Swaps in a minibinder against a Bacteroidales plasmid stabilisation system protein

The target is a plasmid stabilisation system protein from Bacteroidales.

Target sequence: MLSIKWSNRAVKEKSDILRYWVKRNGTETYSEKIEAETDKAINLIVENRLIGEKVKNRDNVRRLTVMHDYAIYYTVIKNNLYILSFWDNRQDPERLEL

Starting binder sequence: ETVAERLAKVLEQLEASPEPDEDLLDEFLDLLFDPDAGFGDTEESRALNAAMKRLFERVAERFKDDPEVQQVYSIFLMVVMPPQ

Backbone model:
């Protein structure tokens, strides 16, 4: 069983995305869907650590797409799953500082 | 004492250690992912982060053949990125 650890960067990135959609839509519905799909994606990683794609030039970092528009960047060390970034794929990938 | 100041102290202990200390590396990771860890963008925060980066560079070079030290260093760099 992996212990899940979110970086403050990843927490902030996800929080900013969720707040953006609540503000734009006036409801929490889409943000709640993002949360649920993120939980599913994390459960998939817990079941199979190699499910995500390798990140170029980062041998121990993988990414798993959430709802096509987002990605979880993660690594596993010992018994811990570290969530490094929650990224909006529609942003310029050169702005992702990994 | 802030989490960032505690991180710096653990790095000093790693630098002083004659060999890579697994318990210190584990403590460093726990602190790095502490919910109260702040790597803000004030001048003071940036100075502390830069000092920690220079210290960890020395640790990483000293233990360049240790894959766990290298992995933790890489994670440190990814997590402590300045806000844009």

All structures and binding effects here are computed predictions, not laboratory measurements.

Round 1. Q: Does p.Ile75Tyr, in helix 4 of the starting binder, help or harm binding? A: It harms predicted binding severely. Binder Ile75 rests against the target's strand residues Thr75, Ile77 and Leu84, whereas the tyrosine variant cannot be placed reliably on the target. A large ring with a polar tip probably fits this mostly nonpolar patch poorly. The starting design remains the template, the best design so far, on which each swap is made.

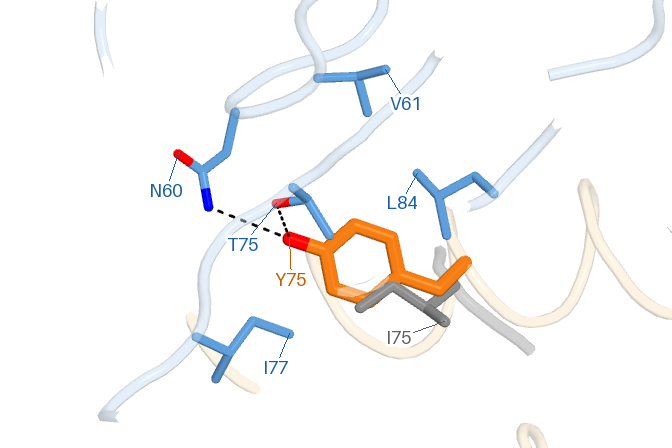
The p.Ile75Tyr swap, with the old side chain in gray, the new one in orange, and target residues including Thr75, Ile77 and Leu84 in blue. In every panel, a dashed line is a polar contact in that particular model; only those that persist from model to model count as bonds in the text.

Round 2. Q: What is the net effect on binding of p.Gln71Glu, in the template's helix 4? A: No net effect is predicted. Binder Gln71 lies against target Asn60 and Ile77. Glutamate, similar in shape, keeps both contacts and adds a hydrogen bond to Asn60 without evident reward. The swap is not kept.

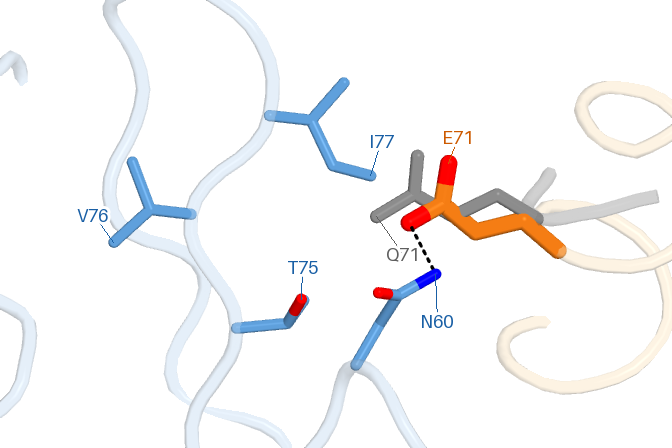
The p.Gln71Glu swap beside target Asn60, Thr75, Val76 and Ile77.

Round 3. Q: Any binding benefit from p.Glu68Arg, also in helix 4? A: No predicted benefit, and no harm. Binder Glu68 forms a salt bridge with target Lys78, while arginine finds no lasting partner. That bridge appears dispensable, and the template stands.

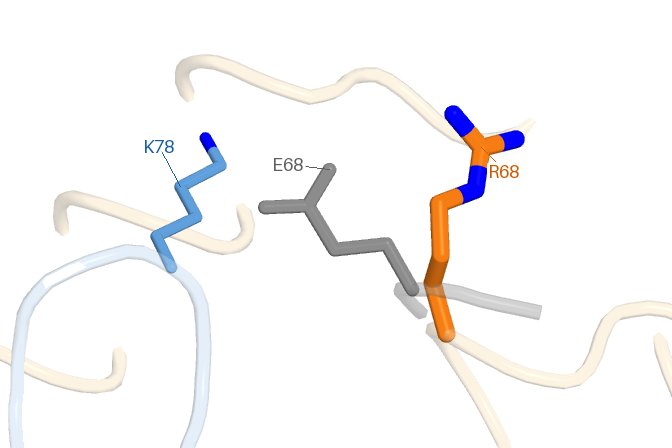
The p.Glu68Arg swap with target Lys78.

Round 4. Q: If p.Phe33Glu goes into the binder's helix 2, is the complex more or less stable? A: Far less stable, by prediction. Binder Phe33 nestles among target Lys5, Trp6, Ser7, Tyr82 and Leu84; with glutamate, no dependable bound arrangement emerges. The swap probably removes a broad nonpolar anchor and puts a charge where water has limited access. Phe33 stays.

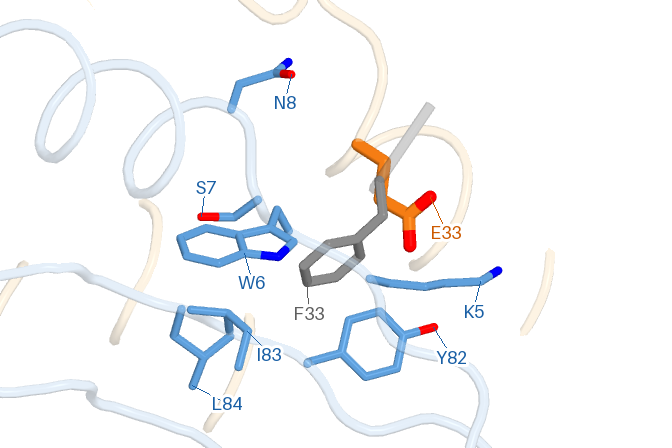
The p.Phe33Glu swap among target residues including Lys5, Trp6, Ser7, Tyr82 and Leu84.

Round 5. Q: True or false: p.Gln71Lys costs the binder some of its binding. A: False; predicted binding is retained. Lysine keeps glutamine's contact with target Asn60 but loses the one with Ile77. On this template, the position seems to accept a long side chain of either charge. With nothing gained, Gln71 stays.

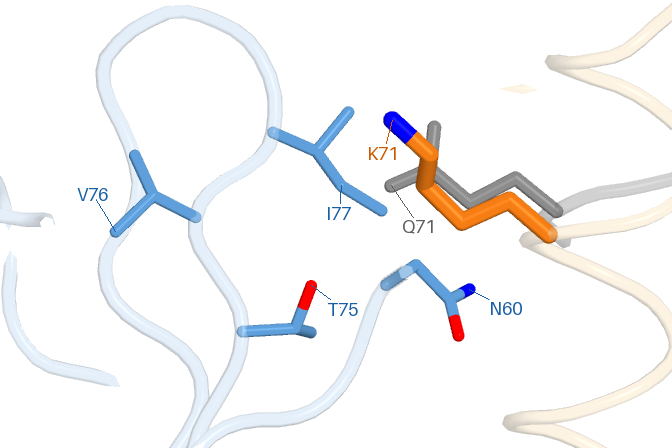
The p.Gln71Lys swap near target Asn60, Thr75, Val76 and Ile77.

Round 6. Q: Is p.Gln84Arg, at the binder's C-terminus, something I'd regret ordering? A: Not really; modelled binding is about the same. Binder Gln84 has no consistent target contact in this template, while arginine makes a salt bridge with target Glu97. A charge pair on a mobile tail may be worth little, and it is not adopted.

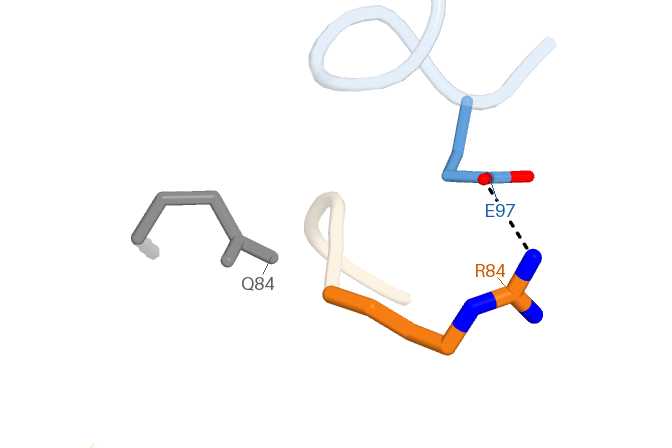
The p.Gln84Arg swap with target Glu97, the old binder overlaid on the new pose.

Round 7. Q: Does p.Asp36Tyr, in the binder loop after helix 2, help or harm binding? A: Neither, really, in the prediction. Aspartate and tyrosine both merely graze target Asn8, so the ring apparently finds no surface to cover. The template is unchanged.

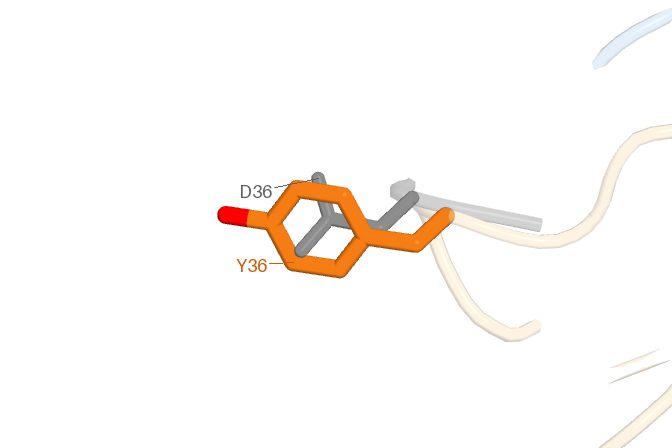
The p.Asp36Tyr swap, with no target residue near enough to draw.

Round 8. Q: What is the net effect on binding when the template takes p.Asp36Val? A: Essentially none is computed. Valine brushes target Asn8 as lightly as aspartate does, suggesting that the charge here matters little. Asp36 stays in the binder.

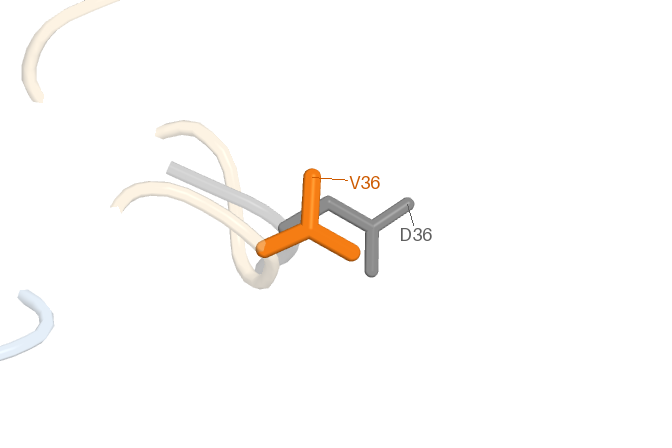
The p.Asp36Val swap, with no target residue in drawing range.

Round 9. Q: Any binding benefit from p.Glu22Arg, in helix 2? A: Neither benefit nor harm is predicted. Binder Glu22 pairs with target Lys78, while arginine holds no steady contact, and binder Val79 also loses touch with target Ser7. As in round 3, a single bridge to Lys78 seems expendable. The swap is set aside.

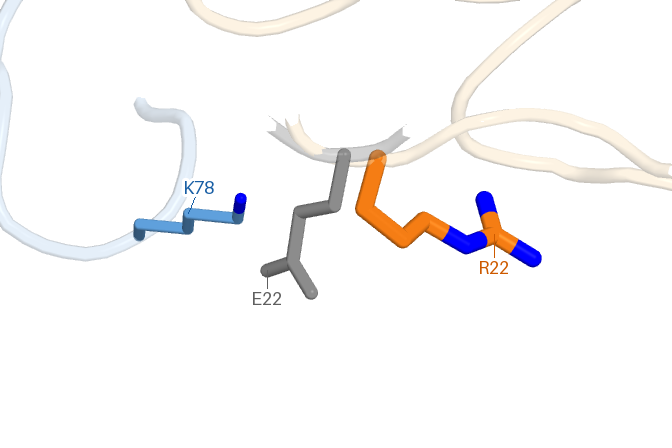
The p.Glu22Arg swap with target Lys78.

Round 10. Q: If p.Pro82Gly goes into the binder's C-terminal loop, is the complex more or less stable? A: Much more stable, as modelled. Proline only skims target Glu97, and glycine only skims Arg9, but contacts shift elsewhere. Binder Gln70 now meets target Asp59, and binder Ser74 lies against target Arg58 and hydrogen bonds to the Asp59 backbone. Binder Met78 loses target Leu98. Replacing rigid proline with flexible glycine plausibly lets helix 4 settle against the target loop carrying Arg58 and Asp59. This variant becomes the template.

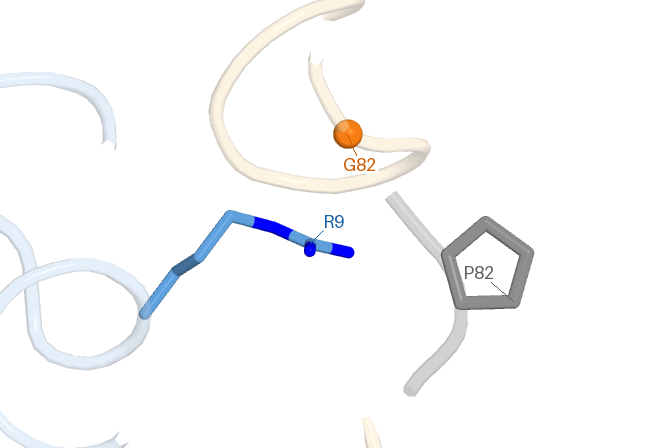
The p.Pro82Gly swap with target Arg9, the old binder overlaid on the new pose.

Round 11. Q: True or false: p.Gln71Asn costs the binder some of its binding. A: True; predicted binding falls. In this template, binder Gln71 touches target Asn60 and Ile77 and hydrogen bonds to Thr75 and the Val76 backbone. Asparagine reaches only Asn60, through packing and a backbone hydrogen bond. Binder Leu29, Gln70 and Ser74 also lose their packing against target Ile77, Asp59 and Arg58, respectively. Asparagine is probably too short, which fits the tolerance of longer glutamate and lysine, although those results come from the earlier template. Gln71 stays.

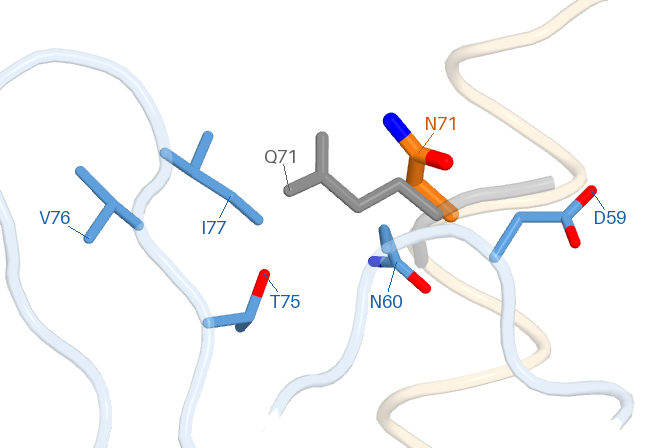
The p.Gln71Asn swap beside target Asp59, Asn60, Thr75, Val76 and Ile77.

Round 12. Q: Would I regret ordering p.Glu19Ser, in the binder loop before helix 2? A: Not really; expected binding hardly moves. Neither glutamate nor serine keeps contact with the target, which probably explains the indifference. The template stands.

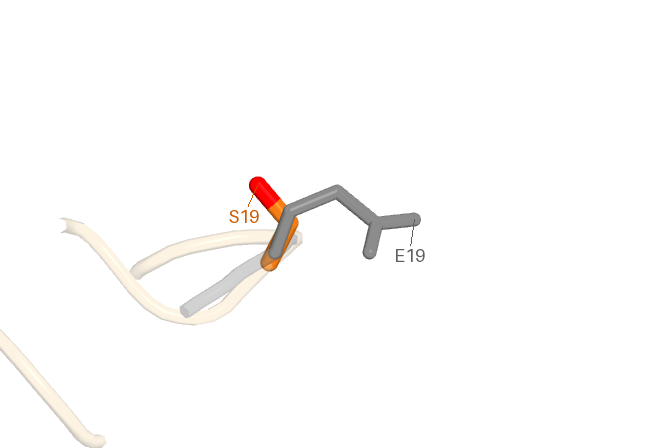
The p.Glu19Ser swap, with no target residue close enough to show.

Round 13. Q: Does p.Asp36Tyr help or harm binding now that the template carries Gly82? A: Neither, according to the prediction. Both side chains still only graze target Asn8, so the altered tail seems to create no opportunity here. The swap is again left out.

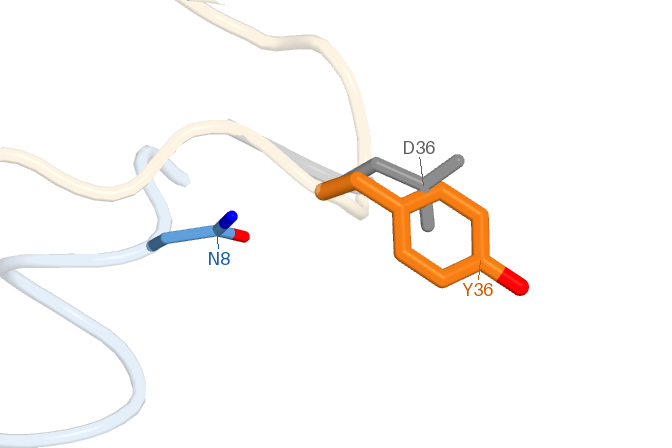
The p.Asp36Tyr swap with target Asn8.

Round 14. Q: What is the net effect on binding of p.Met81Phe, at the end of helix 4? A: A net gain in predicted binding. Methionine and phenylalanine alike make only glancing contact with target Arg9. Elsewhere, binder Leu29 gains contact with target Tyr82, while binder Val79 loses target Leu84. These contacts do not clearly explain the gain. Phe81 joins Gly82 in the template.

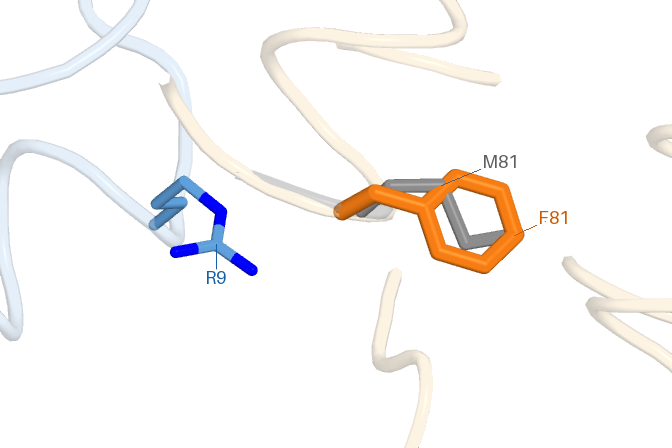
The p.Met81Phe swap with target Arg9.

Round 15. Q: Any binding benefit from p.Met78Ile, in helix 4? A: Yes, a predicted benefit. Binder Met78 sits against target Arg58, Val61, Tyr73 and Leu84, and its backbone hydrogen bonds to Arg9. Isoleucine keeps all of these except Tyr73. Binder Val79 regains target Leu84, while binder Ile75 loses target Ile77. The compact, branched side chain may fit more snugly and give up less freedom on binding than methionine. Ile78 is carried into the template.

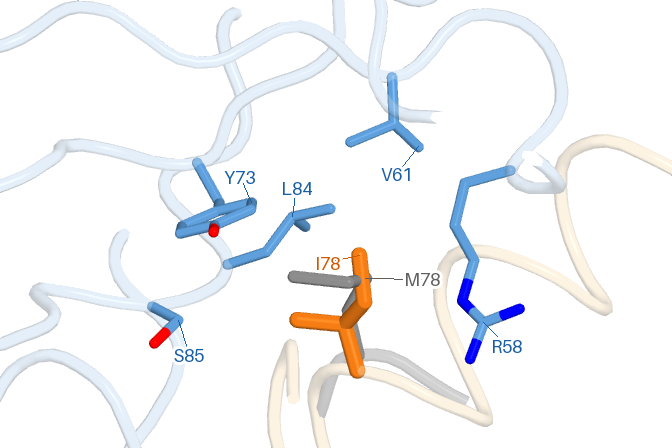
The p.Met78Ile swap among target Arg58, Val61, Tyr73, Leu84 and Ser85.

Round 16. Q: If p.Asp30Glu goes into the binder's helix 2, is the complex more or less stable? A: About equally stable, as computed. Neither acid engages the target consistently, so the extra length apparently reaches nothing useful. The template keeps Asp30.

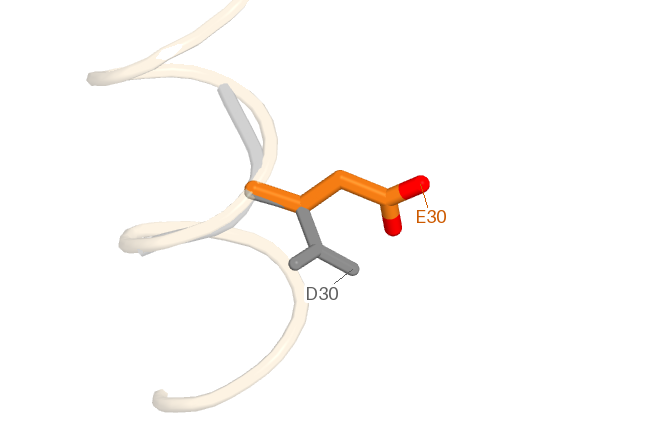
The p.Asp30Glu swap, with no target residue near enough to draw.

Round 17. Q: True or false: p.Arg6Lys, in helix 1, costs the binder some of its binding. A: False; modelled binding is retained. One positive side chain replaces another, and neither has a regular partner on the target. The swap is not kept.

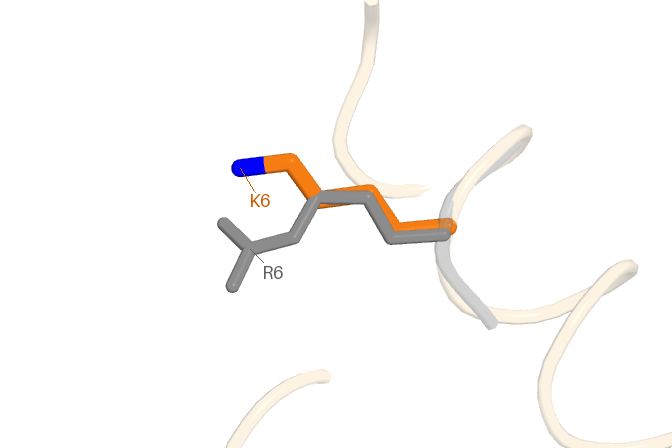
The p.Arg6Lys swap, with no target residue in drawing range.

Round 18. Q: Is p.Leu48Arg, in the binder's helix 3, something I'd regret ordering? A: Not really; predicted binding is about the same. Trading a nonpolar side chain for a charged one is chemically drastic, but neither makes lasting contact with the target. The template stays as it is.

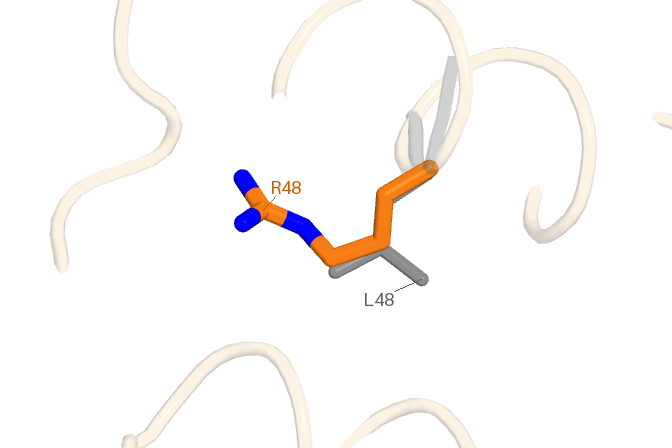
The p.Leu48Arg swap, with no target residue close enough to show.

Round 19. Q: Does p.Pro83Gln, in the binder's C-terminal loop, help or harm binding? A: It harms predicted binding greatly. Binder Pro83 tucks against target Tyr73, Ser85 and Trp87. Glutamine gives these up and just brushes target Arg58, while binder Gln70 loses target Asp59. Proline's ring often packs well against aromatic side chains, and a flexible polar residue probably cannot reproduce that fit. Pro83 stays.

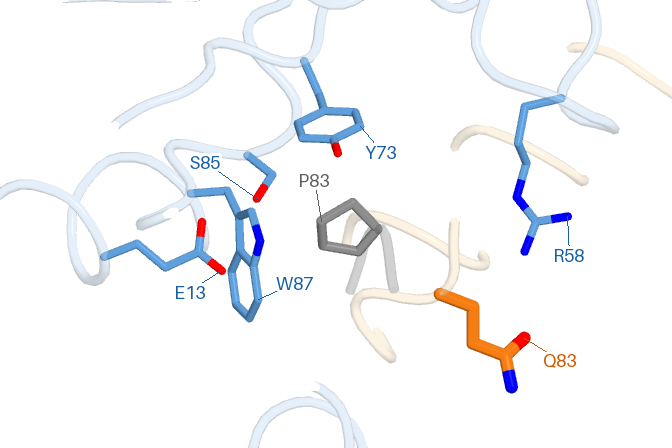
The p.Pro83Gln swap among target Glu13, Arg58, Tyr73, Ser85 and Trp87.

The best design overall is the template from round 15, p.Met78Ile + p.Met81Phe + p.Pro82Gly. It is predicted to bind far better than the starting design, with a confidently modelled interface.

Final binder sequence: ETVAERLAKVLEQLEASPEPDEDLLDEFLDLLFDPDAGFGDTEESRALNAAMKRLFERVAERFKDDPEVQQVYSIFLIVVFGPQ

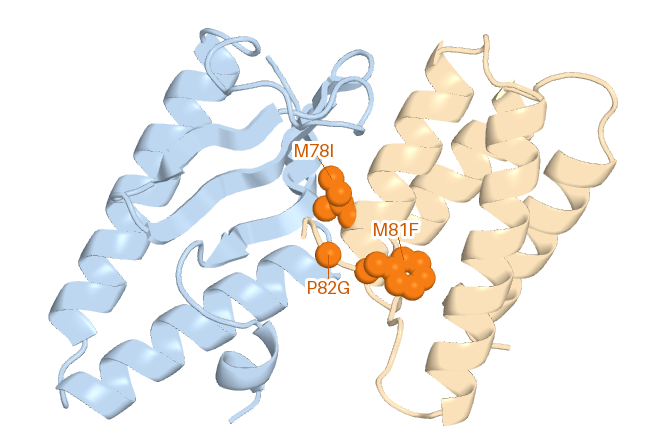
The whole final complex, with the target in pale blue, the binder in pale orange and the side chains that differ from the start as orange spheres.

The predictions favor a binder that covers the target's strands around Leu84 with well-fitted nonpolar side chains: aromatic Phe33 from helix 2, and branched Ile75 and Ile78 from helix 4, supported by Val79. In the binder's tail, they favor flexible glycine at 82 followed by proline at 83, which rests against target Tyr73 and Trp87. Phenylalanine is preferred to methionine at binder position 81, for unclear reasons.

Polar contacts surround this core. Binder position 71 appears to need glutamine's reach, while binder Gln70 and Ser74 meet the target loop at Arg58 and Asp59. Backbone hydrogen bonds link binder Asp34, Pro35 and Ala37 to target Asn8, and binder residues 78 to 80 to target Arg9.

In the binder, the predictions argue against bulky tyrosine at 75, charged glutamate at 33, short asparagine at 71 and glutamine at 83. They show little response to adding or removing a single salt bridge, or to the swaps at binder positions 6, 19, 30, 36 and 48, which have little or no contact with the target.